Designing a nanobody against a bacterial response regulatory domain

A glutamate projects from a helix of the target, a bacterial response regulatory domain-containing protein, with acidic and hydrophobic neighbours around it. The binder is a nanobody of 119 residues. All structures and outcomes here are computed rather than measured, and real binding may differ.

Target sequence: MAPENLKRILMVEDEPDIRTVAELALEAIGGFELTACESGQKALEQIGECRPQLIVLDVMMPCMDGPETLKAIRRLPGYATTPAVFMTAKVQSDEVQNYLALGAAGVIPKPFDPLTLADQIREIWNEACAIG

Starting nanobody: QVQLVESGGGLVQAGGSLRLSCAASGSIFSTSKMGWYRQAPGKQRELVAAISSSGLAIYADSVKGRFTISRDNAKNTVYLQMNSLKPGDTAVYYCNLIHKGPRRKSSYWGQGTQVTVSS

Structure prediction before any mutation:
Amino acid sequence: MAPENLKRILMVEDEPDIRTVAELALEAIGGFELTACESGQKALEQIGECRPQLIVLDVMMPCMDGPETLKAIRRLPGYATTPAVFMTAKVQSDEVQNYLALGAAGVIPKPFDPLTLADQIREIWNEACAIG
Amino acid sequence: QVQLVESGGGLVQAGGSLRLSCAASGSIFSTSKMGWYRQAPGKQRELVAAISSSGLAIYADSVKGRFTISRDNAKNTVYLQMNSLKPGDTAVYYCNLIHKGPRRKSSYWGQGTQVTVSS
């Protein structure tokens, strides 16, 4: 059985220029349907409309950080096991293990390369679907 | 419905310059992402440059520093300034418009313009 193709992504990133570049990379290069939100609160408001298959979260955000956002999303019906990817400037091995222990499917370092971001996300998705 | 018309291609000597233009019909240009792609014979189409509705741009590594994408929302036109052209830049160049509506994304392509760089 082939894994489901990744199409719909919800991304949460509070910095507007980073959000714009990621959106351009994921839509123009990756061909994804991206909903990009400025905060975890906005993501919770929009998630029912966009129905994402994968969630990308900046770790460090004011008020509601990435881990808090993931926990809140996973309490929603239908999202308890949705793959999530953290984006973070802190990619030392112990910090990466902490995010994986929170149930993230992967971690992407910041700054990210717009030319390869879509491939990195697709790889994480494929691995998450293979583990099942 | 959106139509995209590329222009500005042609034959140029290596080291020369060309400026491609892509005019978009309709009303969605100013809120859309625009891109330039190219395809050489026997190769897959590849991204050259893309620009957001607000003007932020990304470039393929092979063209960084030589090519510049820009847009003029008043004229519904995206441009690709190509400097220091090399024979490896020879390809058909395609304009792309991506529009994200309330419930769906739409993608439109032009018919392409040939760029040939001779040594």
């Amino acid at each position: 059985m082939a894994p489901e193709n990744l199409k719909r992504i919800l991304m949460v990133e509070d910095e507007p220029d980073i959000r714009t570049v990621a959106e351009l990379a994921l839509e123009a290069i990756g061909g994804f349907e991206l909903t990009a939100c400025e905060s975890g609160q906005k993501a919770l408001e929009q998630i029912g409309e966009c129905r994402p298959q994968l969630i990308v979260l900046d770790v460090m955000m004011p008020c509601m950080d990435g881990p808090e956002t993931l926990k809140a999303i996973r309490r929603l019906p239908g999202y308890a096991t949705t793959p999530a990817v953290f984006m973070t400037a802190k990619v030392q091995s112990d910090e990466v293990q902490n995010y994986l222990a929170l149930g993230a499917a992967g971690v992407i370092p910041k700054p990210f390369d717009p030319l390869t971001l879509a491939d990195q996300i697709r790889e994480i998705w494929n691995e998450a679907c293979a583990i099942g | 419905q959106v139509q995209l018309v590329e222009s500005g291609g042609g034959l140029v000597q290596a080291g020369g310059s060309l400026r491609l233009s892509c005019a978009a019909s309709g009303s969605i240009f100013s809120t859309s992402k625009m891109g330039w792609y190219r395809q050489a014979p026997g190769k897959q189409r590849e991204l050259v440059a893309a620009i957001s509705s607000s003007g932020l741009a990304i470039y393929a590594d092979s063209v960084k520093g030589r090519f510049t994408i820009s847009r003029d929302n008043a004229k519904n036109t995206v441009y690709l300034q190509m400097n220091s052209l090399k024979p490896g830049d020879t390809a058909v160049y395609y304009c792309n418009l991506i529009h994200k509506g309330p419930r769906r994304k739409s993608s439109y392509w032009g018919q392409g313009t040939q760029v040939t760089v001779s040594s």

Numbering runs sequentially along each chain, without an antibody scheme. The glutamate is target Glu27, which initially forms salt bridges with binder Lys33 in the CDR1 loop and Lys100 in CDR3. The binder's CDR2 lies against target Asp17, Thr20 and Leu24. Each variant is built on the best design so far, called the reference, and compared with it.

Suppose someone swaps in Ser54Asn in CDR2 and Lys105Arg in CDR3. Is that an upgrade for predicted binding? Yes, an upgrade, and both edits enter the reference. Binder position 54 grazes target Thr20 before and after. Lys105 hydrogen-bonds to the backbone of target Phe32, whereas Arg105 only brushes Glu27, Gly31 and Phe32. Binder Lys100 gains a salt bridge to target Glu23, which may explain the benefit, though neither edit can be credited alone.

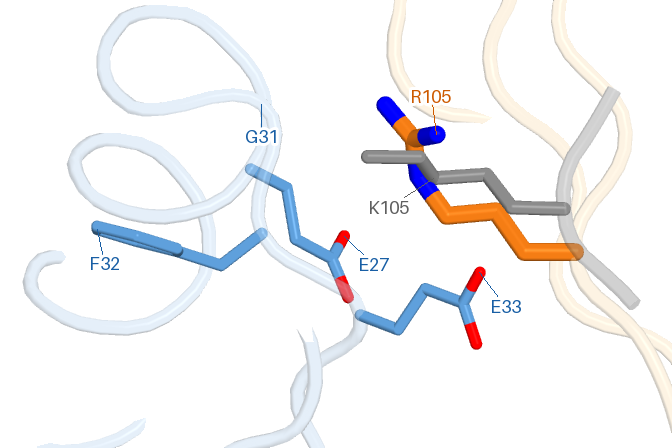
Lys105Arg beside target Glu27, Gly31, Phe32 and Glu33, with the old side chain gray, the new one orange and target residues blue. Throughout, dashed lines are the polar contacts of just the one model drawn; a bond that most other predictions lack is treated as absent in the text.

Consider Ser52Asp in CDR2 with Lys100Tyr. Does this raise, lower or preserve modelled binding? It lowers it sharply. In the reference, Ser52 lightly touches target Thr20 and Leu24, while Lys100 pairs with target Glu23 and Glu27 and hydrogen-bonds to the Leu34 backbone. The variant cannot be placed reliably, so its contacts are unknown. Removing a positive charge and adding a negative one plausibly suits this acidic surface poorly.

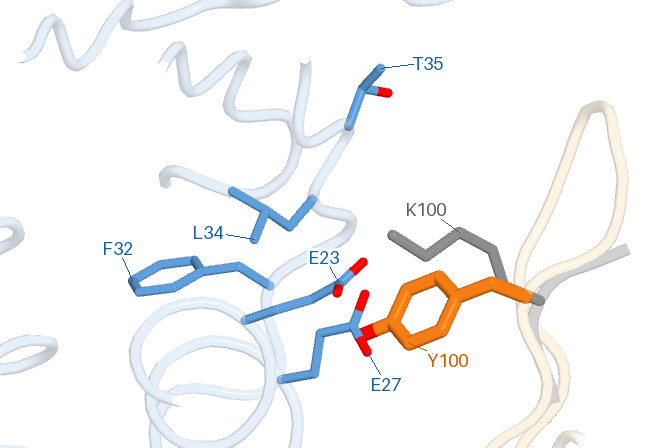
Lys100Tyr laid onto the reference pose, with target Glu23, Glu27, Phe32, Leu34 and Thr35.

In what direction, if any, do the CDR2 edits Leu56Asn and Tyr59Arg move expected binding? Downward. Leu56 rests against target Asp17 and Thr20, but the polar asparagine keeps only Thr20. Position 59 skims target Leu115 with either side chain. Reduced packing at 56 is a reasonable explanation, although the arginine may contribute.

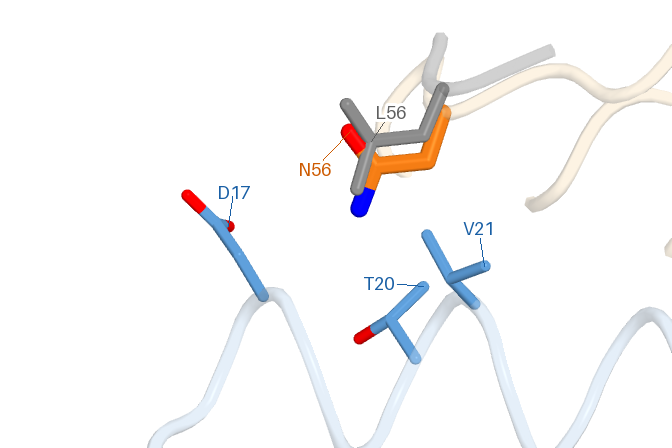
Leu56Asn with target Asp17, Thr20 and Val21.

Could you check whether Lys33Tyr with Arg105Asp gives the target a stronger partner than the reference? No, a much weaker one is predicted. Lys33 lies along target Glu23 and Leu24 and pairs with Glu27, which Arg105 also brushes. No dependable arrangement emerges for the variant. The likely difficulty is losing positive charge near Glu27 while introducing an aspartate that could repel it.

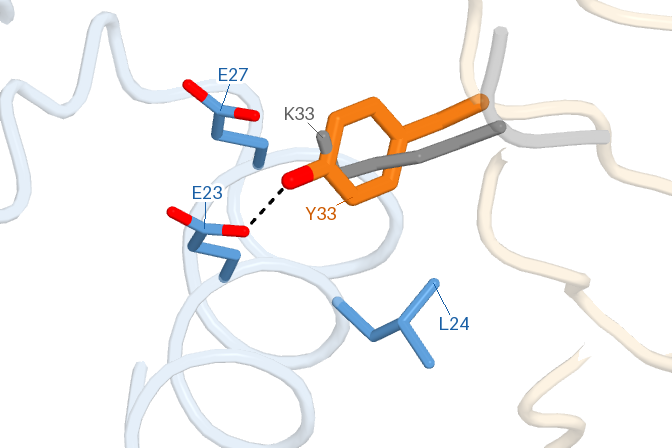
Lys33Tyr with target Glu23, Leu24 and Glu27.

How should the variant carrying Leu56Val and Tyr59Gln rank in predicted binding? Far below the reference. Valine keeps target Thr20 but loses Asp17, and position 59 still only skims target Leu115. Valine is hydrophobic but shorter than leucine, so reach may matter. These modest contact changes do not account for so large a drop.

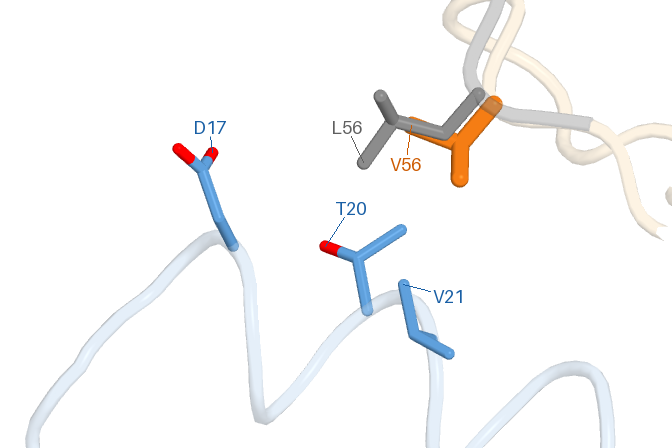
Leu56Val with target Asp17, Thr20 and Val21.

Suppose the edits are Leu56Tyr and, in CDR3, Arg103Val. Is that an upgrade? No, a predicted downgrade. Tyrosine settles against target Val21 in place of Asp17 and Thr20, and neither residue at 103 makes a lasting contact. Binder Ile58 gains packing against target Ile29, and Arg105 a hydrogen bond to the target's Phe32 backbone. These gains apparently fail to offset the shifted packing at 56 or the lost positive charge.

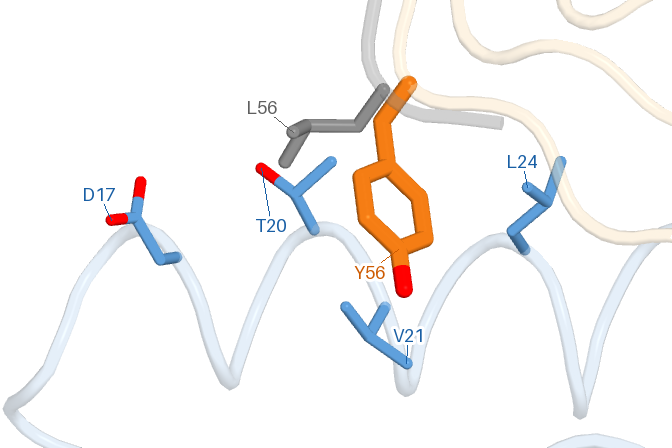
Leu56Tyr with target Asp17, Thr20, Val21 and Leu24.

Consider Ser52Pro with Asn54Gln. Is computed binding raised, lowered or preserved? Greatly lowered. The reference residues both graze target Thr20, with Ser52 also grazing Leu24, and the variant's placement is too uncertain to read. Proline restricts the backbone and removes its amide hydrogen, so it may distort CDR2, but its effect is not separated from the glutamine's.

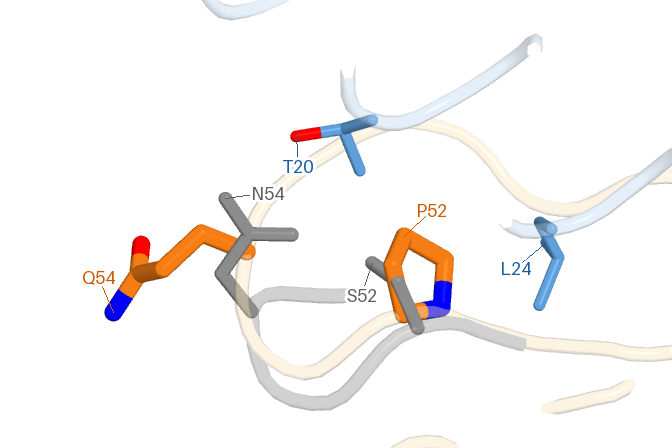
Ser52Pro and Asn54Gln with target Thr20 and Leu24.

Which way, if any, do Ile58Phe in CDR2 and Lys100Glu move predicted binding? Steeply downward. Ile58 fits against target Leu24 and Pro114, and Lys100 pairs with target Glu23 and Glu27. The variant yields no trustworthy complex. A glutamate at 100 would probably repel those acids, and the larger ring at 58 might crowd its neighbours.

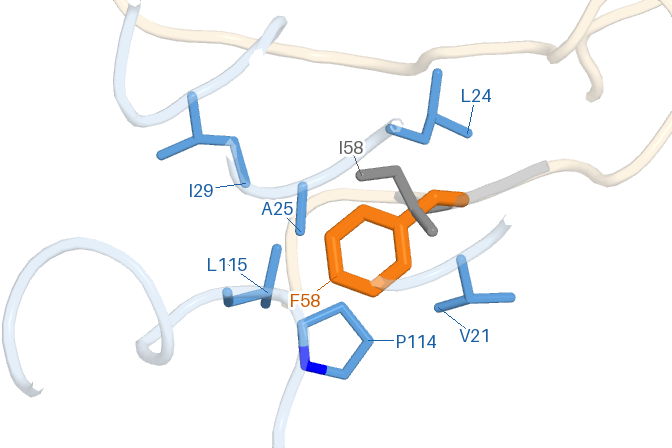
Ile58Phe laid onto the reference pose, with target Val21, Leu24, Ala25, Ile29, Pro114 and Leu115.

Does Lys33Tyr with Leu56Gly give the target a stronger partner? No, it is modelled as a weaker one. Tyr33 lies against target Leu24, Glu27 and Ala28, replacing the Glu27 salt bridge with a hydrogen bond. Gly56, lacking a side chain, only brushes target Thr20 and Leu24. Binder Ile58, Lys100 and Arg105 gain packing against target Ile29, Glu27 and Gly31 respectively, but Lys100 loses its bridge to Glu23. The added packing seems a poor exchange for the charge pairing and the leucine.

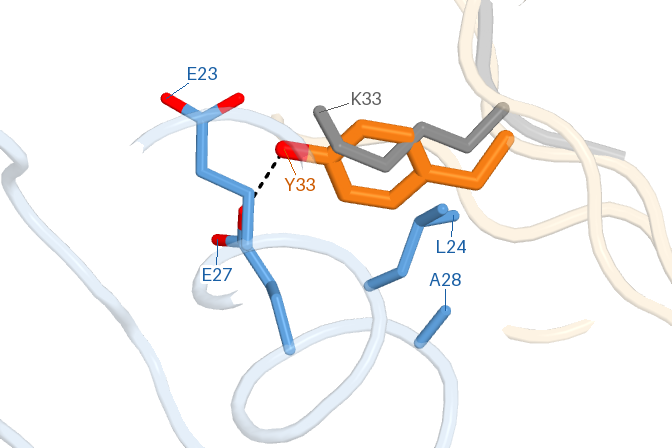
Lys33Tyr with target Glu23, Leu24, Glu27 and Ala28.

Where should Asn54His with Lys100Arg rank in expected binding? Below the reference. Position 54 loses its faint contact with target Thr20. Arg100 keeps the bonds to target Glu27 and the Leu34 backbone and adds a hydrogen bond to Thr35, but gives up Glu23. Binder Leu56 also picks up target Val21. Side-chain shape may therefore matter at 100 as well as charge, though the histidine could share the blame.

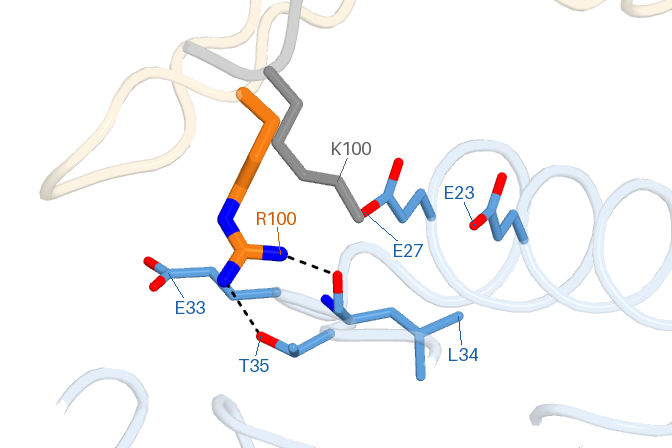
Lys100Arg with target Glu23, Glu27, Glu33, Leu34 and Thr35.

Suppose someone puts Ile51Ser and Leu56Asn into CDR2. Is that an upgrade for modelled binding? No, a downgrade. Position 51 grazes target Leu24 either way. Asn56 meets target Thr20 and Val21 but misses Asp17, while binder Ile58 gains target Ile29. Both asparagine variants lose Asp17 and fall back, which suggests a poor fit at 56 without isolating it.

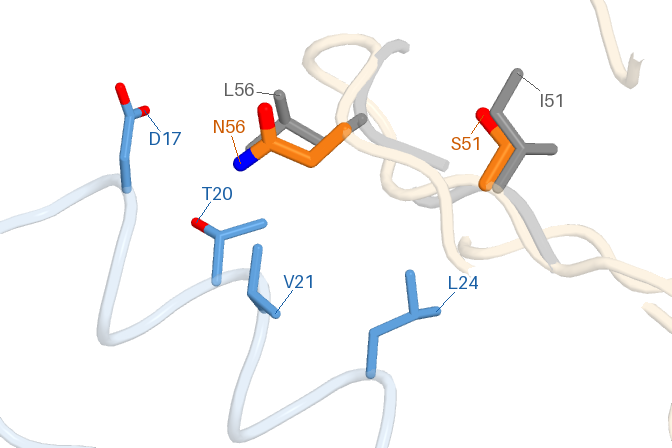
Leu56Asn and Ile51Ser with target Asp17, Thr20, Val21 and Leu24.

Consider Lys33Tyr with Arg105Ser. Does the pair raise, lower or preserve predicted binding? It lowers it greatly. The edits remove the lysine that pairs with target Glu27 and the arginine beside that acid, and no reliable binding geometry results. Because serine is neutral, the pair evidently needs no added negative charge to do harm. Lys33Tyr fares less badly in the variant that keeps Arg105, hinting that the two basic residues back each other up.

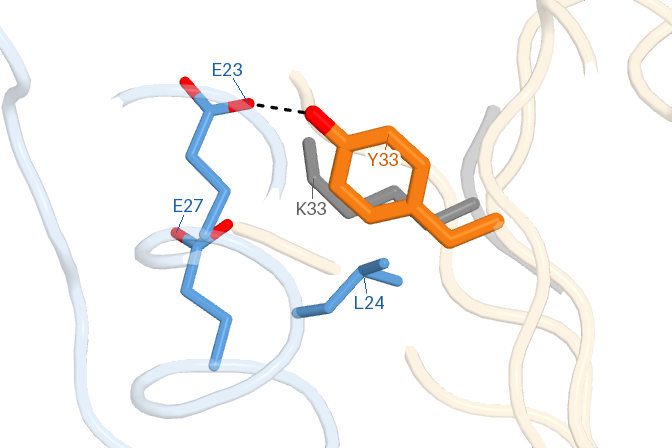
Lys33Tyr beside target Glu23, Leu24 and Glu27.

In what direction, if any, do Ser52Ala and Leu56Ile move computed binding? Upward, and this variant becomes the reference. Where serine only grazes target Thr20 and Leu24, alanine packs against Leu24, a natural partner for its methyl group. Isoleucine preserves leucine's contacts with target Asp17 and Thr20. A snugger hydrophobic fit is a plausible cause, to which either edit may contribute.

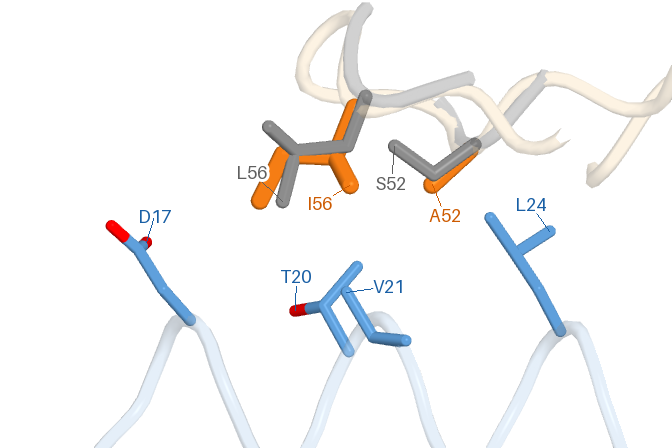
Leu56Ile and Ser52Ala with target Asp17, Thr20, Val21 and Leu24.

Could you check whether Ile56Leu, together with Ile98Val in CDR3, makes a stronger partner? No, the prediction is a weaker one. Leucine covers target Asp17 and Thr20 as isoleucine does. Ile98 rests against target Glu27, whereas the shorter valine has no stable contact. That loss may explain the decline, though a preference for isoleucine at 56 is also possible.

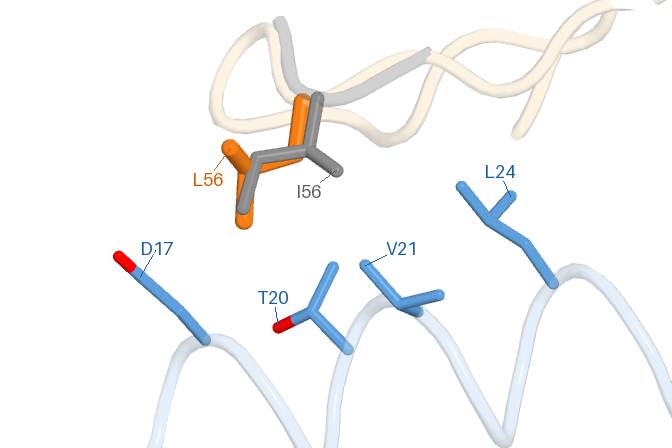
Ile56Leu with target Asp17, Thr20, Val21 and Leu24.

How should Ser53Thr in CDR2 with Pro102Gly in CDR3 rank in predicted binding? Above the reference, so both edits are kept. Neither position holds a target contact before or after, which points to an indirect effect. Binder Arg103 now reaches target Cys50. Arg105 leaves target Glu33, settles against Gly31 and hydrogen-bonds to the Glu27 backbone. Glycine may free CDR3 to reposition these arginines, but the threonine's share is unknown.

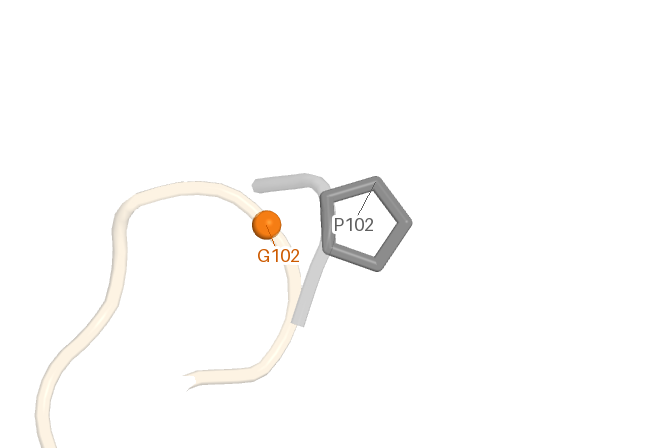
Pro102Gly, with no target residue near enough to draw.

Suppose someone swaps in Ile56Val and Arg105Tyr. Is that an upgrade for expected binding? No, a downgrade. Valine again keeps target Thr20 and loses Asp17. In place of arginine's contacts with the target's Glu27 backbone and Gly31, tyrosine lies against Glu27 and Glu33 and hydrogen-bonds to Glu27 and the Leu34 backbone. Binder Lys33 and Ile98 gain packing against Glu27 too, but Lys100 loses its salt bridge there and Arg103 leaves target Cys50. The lost charge pairing and shorter reach probably outweigh the new contacts.

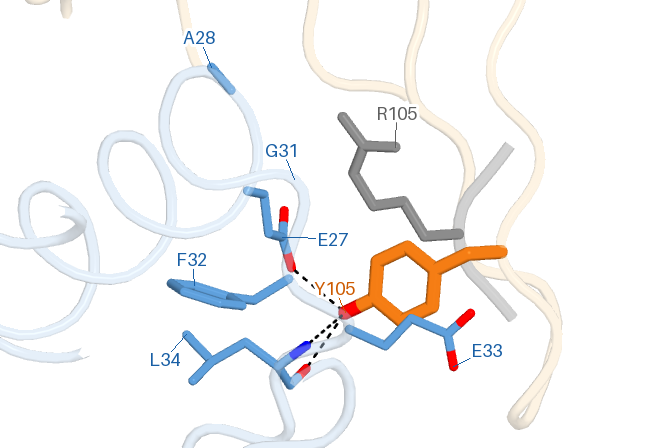
Arg105Tyr with target Glu27, Ala28, Gly31, Phe32, Glu33 and Leu34.

The best design carries Ser52Ala, Ser53Thr, Ser54Asn, Leu56Ile, Pro102Gly and Lys105Arg. It is predicted to bind far better than the start, with a confidently modelled interface.

Final nanobody: QVQLVESGGGLVQAGGSLRLSCAASGSIFSTSKMGWYRQAPGKQRELVAAIATNGIAIYADSVKGRFTISRDNAKNTVYLQMNSLKPGDTAVYYCNLIHKGGRRRSSYWGQGTQVTVSS

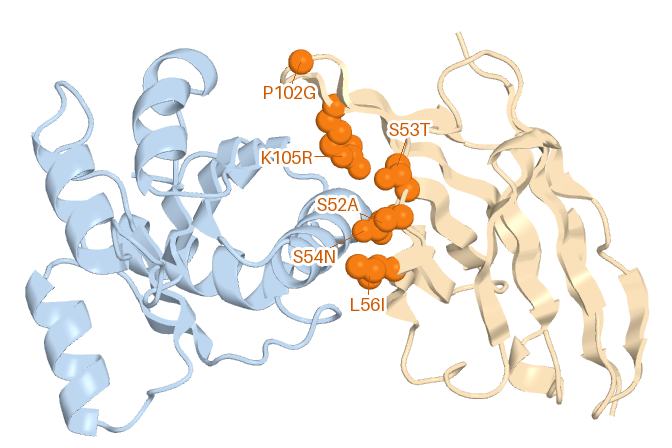
The whole final complex, with the target pale blue, the binder pale orange and side chains that differ from the start as orange spheres.

The predictions favor a binder that surrounds target Glu27 with positive side chains: lysines at 33 and 100 for salt bridges, and arginine at 105 for a backbone hydrogen bond. Alongside these, they favor aliphatic packing, with a small Ala52 against target Leu24, Ile56 against Asp17 and Thr20, Ile58 against Leu24 and Pro114, and Ile98 against Ala28. Binder Arg103 extends the interface to target Glu49 and Cys50, perhaps helped by glycine at 102. Framework residues Tyr37 and Leu47 meet target Ala28 and Ile29, though no variant tests them.

Since the edits all come in pairs, the cautions are inferences. The predictions argue against removing basic residues or adding acids near the target's glutamates, against proline at binder position 52, and against short, polar or aromatic replacements at 56. Variants that gain packing while giving up a salt bridge to Glu27 are predicted to bind less well.